Q: The target is a DUF1667 domain-containing protein from Eubacteriales: METKKIICIICPQGCEVTVCGDKSSRTVESIKGFGCKRGKTYAENEFFAPVRILTSSVKTINKQVPLVAVRTSKPIPKELLFAGMEEIKRLVVDKVNSGDVIVPNFLGTGADLIASGSVE

The starting design is a 74-residue minibinder: GNKSFYSYEDLKYAIWNLIDIFKENPKTAYEYAKKIRKELYFIKKENKDFLDEKSLKLIAAFEDLYEKIKKEVQ

Predicted starting complex, target first:
Amino acid sequence: METKKIICIICPQGCEVTVCGDKSSRTVESIKGFGCKRGKTYAENEFFAPVRILTSSVKTINKQVPLVAVRTSKPIPKELLFAGMEEIKRLVVDKVNSGDVIVPNFLGTGADLIASGSVE
Amino acid sequence: GNKSFYSYEDLKYAIWNLIDIFKENPKTAYEYAKKIRKELYFIKKENKDFLDEKSLKLIAAFEDLYEKIKKEVQ
């Protein structure tokens, strides 16, 4: 049984939602402090399986534009953020357009690593 | 054309993740914060004349957070 205080980011309100539950049985014993249904759902998901969009930059071979911004196409497990940053350090790209998939199925998550900038 | 640096939205996502990571794992947060700071160094060096007021405020907020995380870990 575990209790966490989770700040909702769905809206500017920033509600502090307290979730008490058991991660091994995937049950919620109590949830308090949410201001809306979306905030409740966000806090439940954050309690059991926190996810994040990873944003970073990748080296290019273009010496005039040595880095290009990248991000995951959808949220990935929070515990993979550091591993994701380490993998990005190893990448080098040539030419990319915003939206291009650089690494499909990044870290086996089902999300792609995509360019959020462009380099010619 | 070329547009290589973090957008305002990229930085917002990065800072939001940093705050949540810091609450749970300060050492991991510090590693992530160092990455963000390195990217901001490149932005300031390459594009400092084009940073708008909201971006500069967000960068300042990040720098304050970075120092807090650094102190916590060291």
């Amino acid at each position: 049984m575990e209790t966490k205080k989770i700040i909702c980011i769905i809206c500017p309100q920033g509600c502090e939602v307290t979730v008490c539950g058991d991660k091994s049985s995937r049950t919620v014993e109590s949830i308090k402090g949410f201001g809306c249904k979306r905030g409740k759902t966000y806090a439940e998901n954050e309690f059991f399986a926190p996810v994040r969009i990873l944003t970073s930059s990748v080296k290019t071979i273009n010496k005039q534009v040595p880095l290009v911004a990248v991000r995951t196409s959808k949220p990935i497990p929070k515990e993979l953020l550091f591993a994701g940053m380490e993998e990005i350090k190893r990448l080098v790209v040539d030419k990319v357009n915003s939206g291009d998939v650089i690494v499909p199925n990044f870290l086996g998550t089902g999300a792609d690593l995509i360019a959020s900038g462009s380099v010619e | 054309g070329n547009k290589s640096f973090y957008s305002y939205e990229d930085l917002k996502y990065a800072i939001w993740n940093l705050i949540d990571i810091f609450k749970e794992n300060p050492k991991t947060a510090y590693e992530y914060a160092k990455k963000i700071r390195k990217e901001l160094y490149f932005i300031k060096k390459e594009n400092k004349d084009f940073l708008d007021e909201k971006s500069l405020k967000l960068i300042a907020a990040f720098e304050d957070l970075y120092e807090k995380i650094k102190k916590e870990v060291q």

How does it sit?

A: All structures and outcomes here are computed, not measured, with each effect drawn from comparing predicted interfaces. The binder's opening loop makes backbone hydrogen bonds to target Ala69, Ser118 and Glu120. Its first helix lies along target Arg52, Ile53 and Thr55, and its second meets Ser57, Leu67, Phe82 and Met85.

Q: With that as the working design, does K3Y sacrifice binding strength?

A: Yes, predicted strength is sacrificed. Binder Lys3 pairs backbone to backbone with target Ser118. Tyrosine could keep that bond in principle, but the variant cannot be placed reliably, so the cause is unclear.

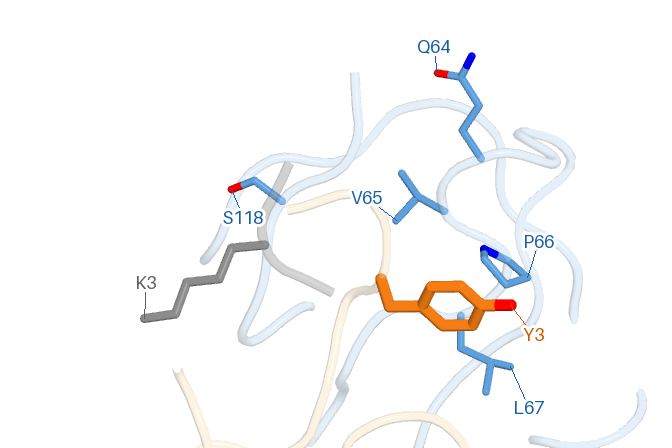
K3Y overlaid on the earlier pose near target Val65 and Ser118, with the old side chain gray, the new orange and target residues blue. Dashes in these pictures mark polar contacts in a single prediction; the text goes by what most predictions agree on, which may be fewer bonds.

Q: Is Y6R/D10I an upgrade?

A: No, a predicted downgrade. Binder Tyr6 in the loop rests against target Thr55 and Ser56, while Asp10 in the first helix also meets Thr55. The variant's placement is uncertain, and neither edit can be blamed alone.

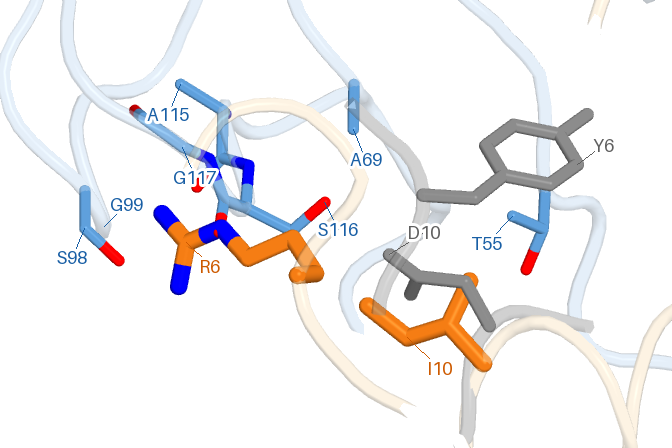
Y6R/D10I overlaid on the earlier pose near target Thr55, Ala69 and Ser116.

Q: Does the T28V variant lose affinity for the target?

A: No, modelled affinity is about preserved. In the second helix, Thr28 only grazes target Phe82, whereas the nonpolar valine settles against it. Binder Ala14 gains a backbone hydrogen bond to target Thr55, but Asp10 loses its packing there. Thr28 stays.

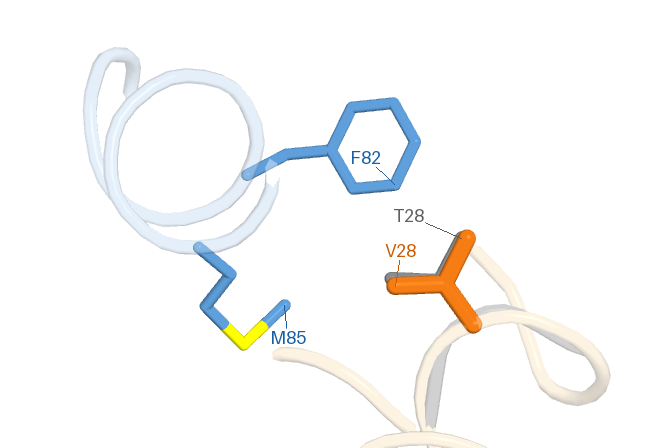
T28V near target Phe82 and Met85, with the old binder overlaid on the new pose.

Q: Which direction does affinity move with K3F?

A: Downward, in the prediction. No dependable pose shows whether the loop's bond to target Ser118 survives. Both aromatic replacements fare worse, suggesting that this spot prefers lysine's flexibility or charge.

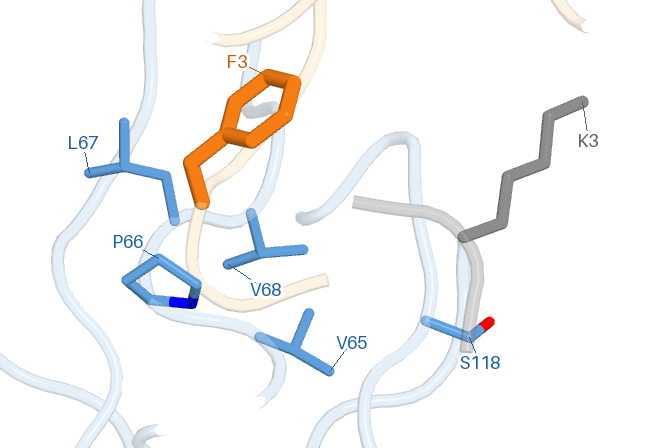
K3F overlaid on the earlier pose near target Val65 and Ser118.

Q: Does Y6S sacrifice binding strength?

A: Yes, computed strength falls. Serine removes the ring that lies against target Thr55 and Ser56, and no clear binding arrangement emerges. The ring's broad surface may help seat the loop.

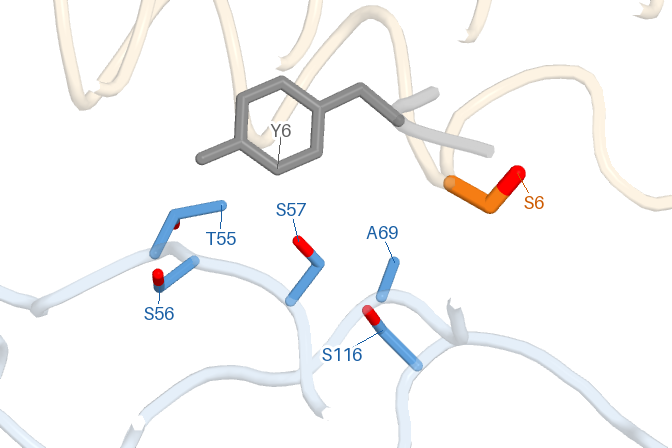
Y6S overlaid on the earlier pose near target Thr55 and Ser56.

Q: Is N17Y an upgrade?

A: No, it is modelled as a downgrade. Asn17 in the first helix hydrogen-bonds to target Arg52 and the Ile53 backbone, and touches Leu81. The variant's pose is doubtful, but a bulky ring probably cannot reproduce the small amide's bonds.

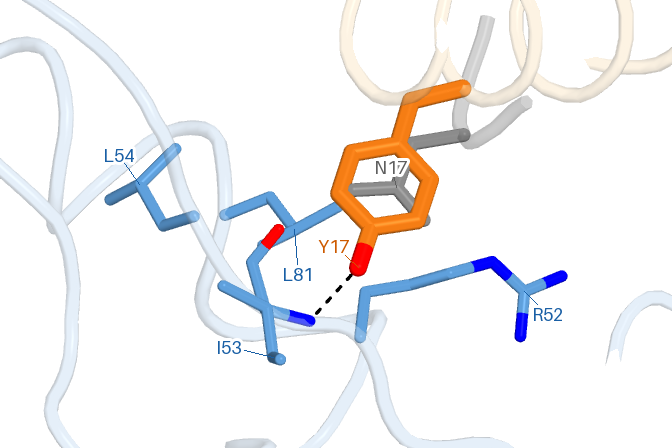
N17Y near target Arg52, Ile53 and Leu81.

Q: Does the E24D variant lose affinity?

A: No, predicted affinity holds roughly level. Glu24, ending the first helix, forms salt bridges with target Lys4 and Lys78, while the shorter aspartate keeps no lasting contact. Either the bridges matter little or new packing between binder Ile21 and target Met85 compensates. Glu24 stays.

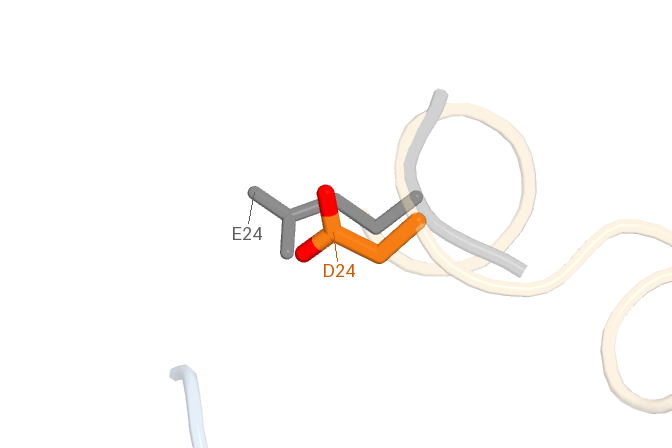
E24D, with the old binder overlaid on the new pose and no target residue close enough to draw.

Q: Which way does affinity move with S4W?

A: Nowhere much; the prediction stays put. Loop residue Ser4 hydrogen-bonds to the backbone of target Leu67. Tryptophan trades that bond for packing against Val65 and Leu67, keeping the Val68 contact and the backbone pairing with Ala69. The edit is not carried forward.

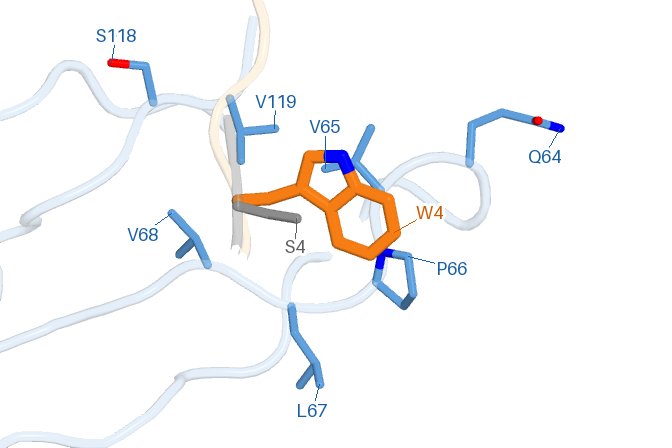
S4W near target Val65, Leu67 and Val68.

Q: Does E39Q sacrifice binding strength?

A: No, predicted strength improves. Glu39 in the second helix hydrogen-bonds to target Ser57, whereas glutamine rests against it. Binder Ile21 gains contact with target Met85, and Glu24 and Asn25 with target Phe82, though some packing elsewhere is lost. A neutral amide may be easier to accommodate near the target's nonpolar Leu67. E39Q enters the working design.

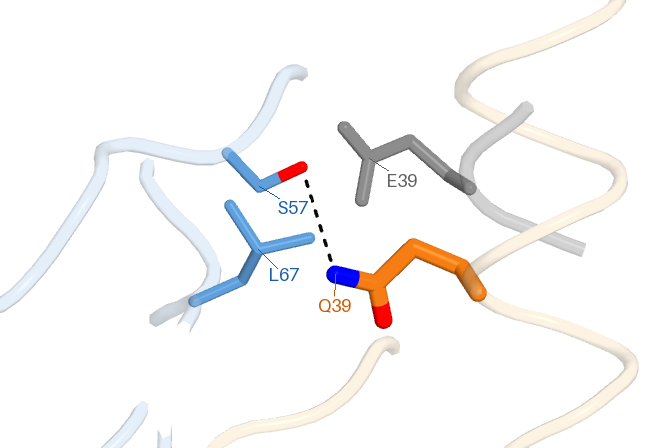
E39Q near target Ser57 and Leu67.

Q: Is K3Y an upgrade on this new background?

A: No, again a predicted downgrade. Binder Lys3 still pairs with the backbone of target Ser118, and the tyrosine variant again lacks a trustworthy pose.

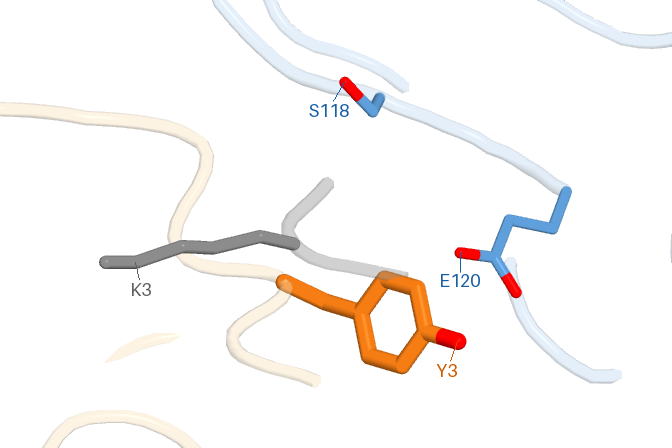
K3Y near target Ser118 and Glu120.

Q: Does the Q39Y variant lose affinity?

A: Yes, modelled affinity is lost. Binder Gln39 sits against target Ser57, while tyrosine leaves the docking unresolved. Being neutral is apparently not enough here, and size or shape may matter too.

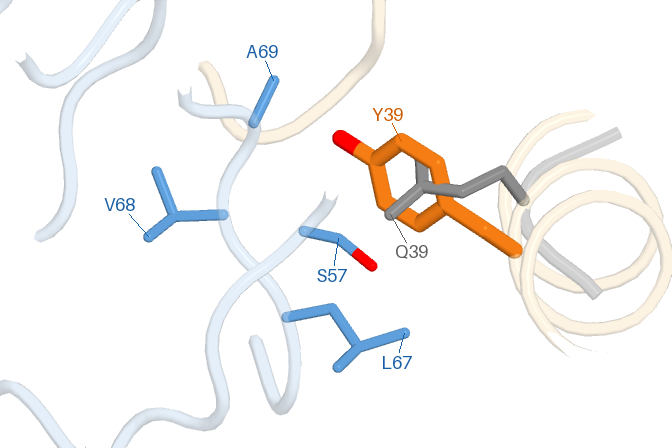
Q39Y near target Ser57, Leu67 and Ala69.

Q: Which direction does affinity move with N17Q?

A: Sharply downward, as computed. In the working design, Asn17 hydrogen-bonds to the backbones of target Ile53 and Thr55 and touches Leu54. Glutamine offers the same amide one carbon farther out, yet yields no reliable pose. Together with the tyrosine trial, this suggests that exact reach matters.

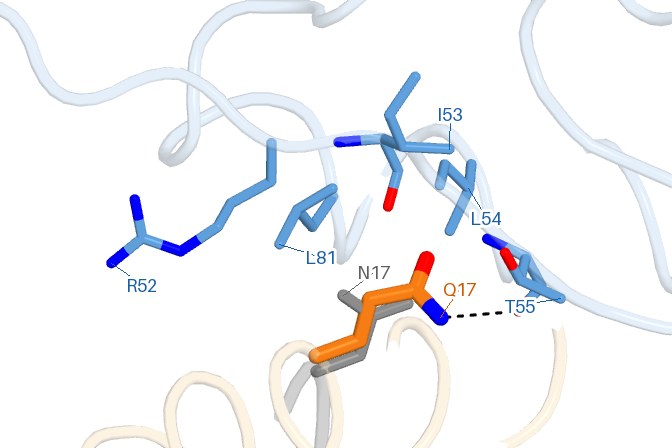
N17Q near target Ile53, Leu54 and Thr55.

Q: Does F5I sacrifice binding strength?

A: Yes, expected strength drops. Either side chain at this loop position only brushes target Ala69, so the effect may be indirect. Binder Ser4 loses its bond to target Leu67, and Ile21 and Glu24 lose contact with target Phe82.

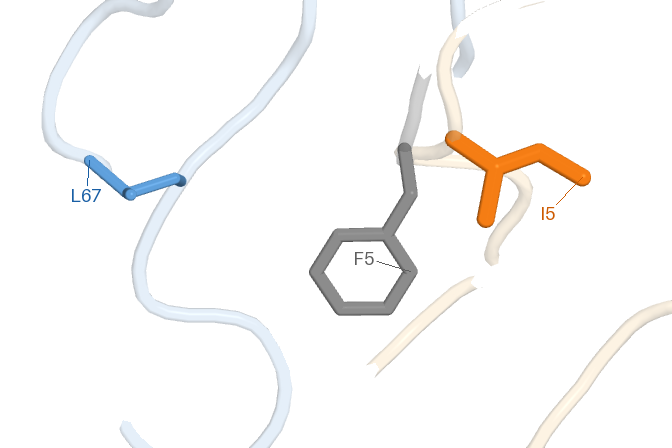
F5I near target Leu67.

Q: Is D10V/D20F an upgrade?

A: No, a large predicted downgrade. Along the first helix, Asp10 touches target Thr55 and hydrogen-bonds to Ser116, while Asp20 forms a salt bridge with target Arg52 and meets Lys78. Nonpolar side chains cannot make those polar links, which may explain the loss. The variant's pose is uncertain, however, and the trial does not separate the edits.

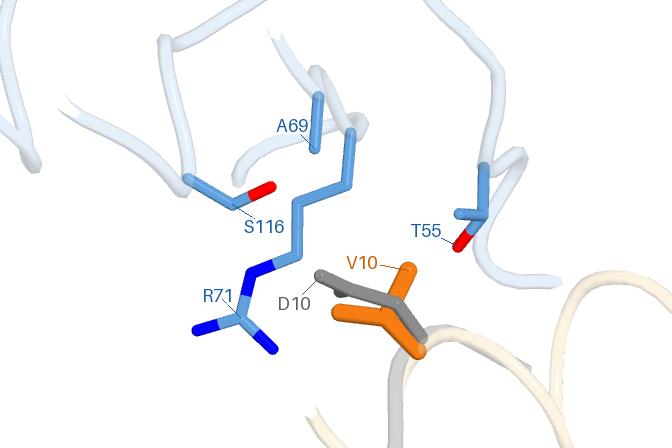
D10V overlaid on the earlier pose near target Thr55, Arg71 and Ser116.

Q: Does the W16R/F42Y variant lose affinity?

A: No, it gains predicted affinity. Trp16 in the first helix lies against target Ile9 and Arg52. Arginine gives up Ile9 but forms a salt bridge with target Glu46 and a hydrogen bond to the target's Tyr42, staying against Arg52 despite their like charges. The binder's own position 42, in the second helix, has no persistent target contact before or after. The new polar links are a plausible cause, but neither edit is tested alone. Both join the working design.

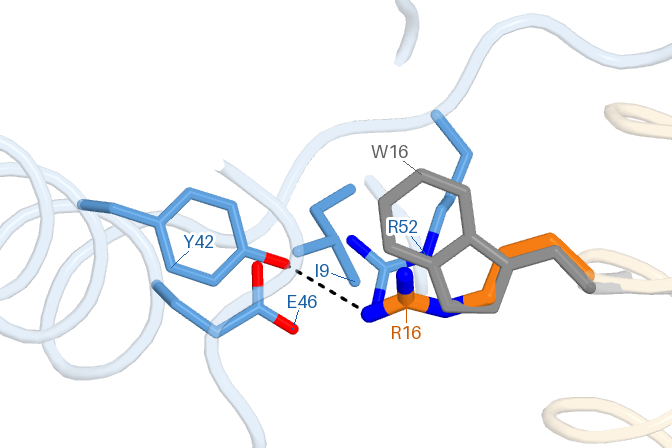
W16R near target Ile9, Tyr42, Glu46 and Arg52.

Q: Which way does affinity move with Y32E?

A: Upward, in the model. Tyr32 in the second helix hydrogen-bonds to the backbone of target Thr55. Glutamate bonds to Ser56 instead, and both touch Met85. Binder Gly1 and Tyr6 gain hydrogen bonds to target Ser118 and Ser56 respectively, so the slimmer side chain may let the binder settle better. Y32E is carried forward.

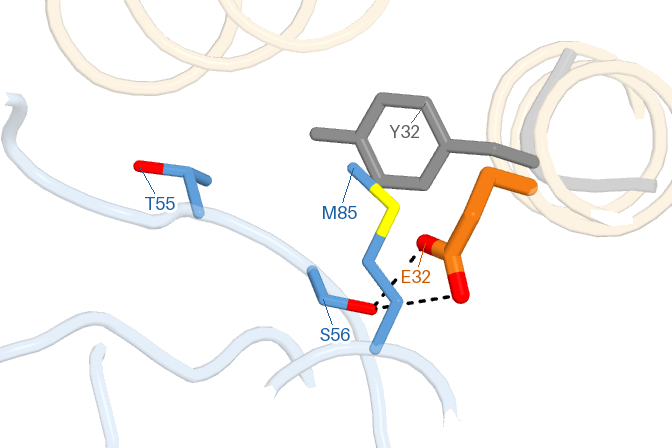
Y32E near target Thr55, Ser56 and Met85.

Q: Does S4Y/F5Y sacrifice binding strength?

A: No, predicted strength is about preserved. In the loop, Tyr4 loses serine's bond to target Leu67 but meets Val65 and Val68 and adds backbone pairing with Ser118, as binder Gly1 loses its bond there. Position 5 still only skims target Ala69. Neither edit is kept.

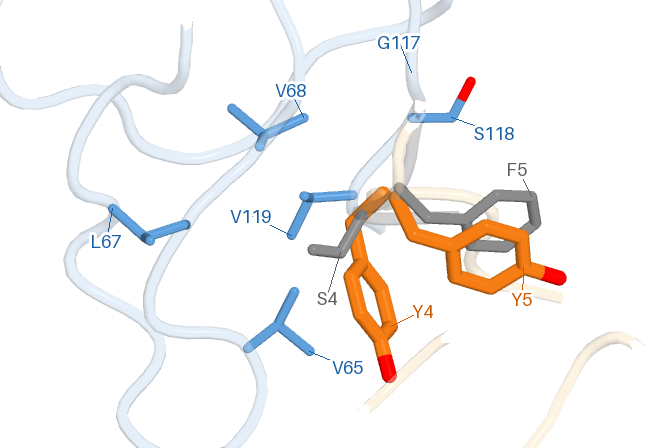
S4Y/F5Y near target Val65, Val68 and Ser118.

Q: Which design comes out best overall?

A: The one carrying W16R/Y32E/E39Q/F42Y, which is predicted to be far better than the start and has a confidently modelled interface: GNKSFYSYEDLKYAIRNLIDIFKENPKTAYEEAKKIRKQLYYIKKENKDFLDEKSLKLIAAFEDLYEKIKKEVQ

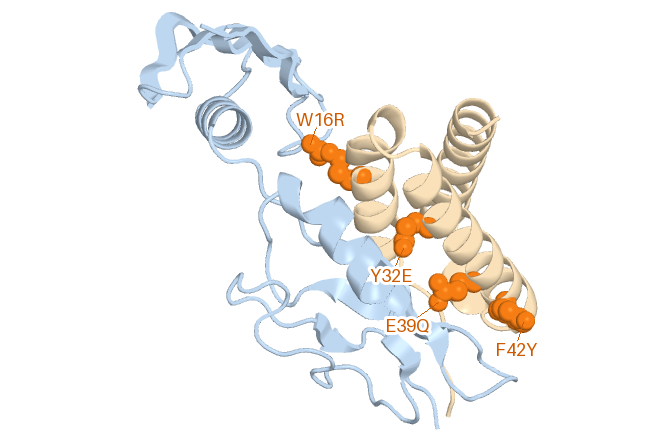
The final complex, with the target pale blue, the binder pale orange and side chains that differ from the start as orange spheres.

Q: What does this target want from a binder?

A: The predictions favor an opening loop that pairs with the backbone of target Ala69 and Ser118, keeping binder Lys3 and Phe5, with the Tyr6 ring against target Thr55 and Ser56. On the first helix, they favor the short amide of Asn17 for the target backbone at Ile53 and Thr55. Around it, binder Asp10, Arg16 and Asp20 complement the charges of target Arg71, Glu46 and Arg52, while Ile21 covers the target's nonpolar Leu81 and Met85. On the second helix, they favor medium-sized polar side chains, Glu32 and Gln39, facing target Ser56 and Ser57.

They disfavor aromatic rings at binder positions 3, 17 and 39, a longer amide at 17, serine at 6, and making 10 and 20 nonpolar together. Extra nonpolar contact at 4 or 28 brings no clear predicted gain.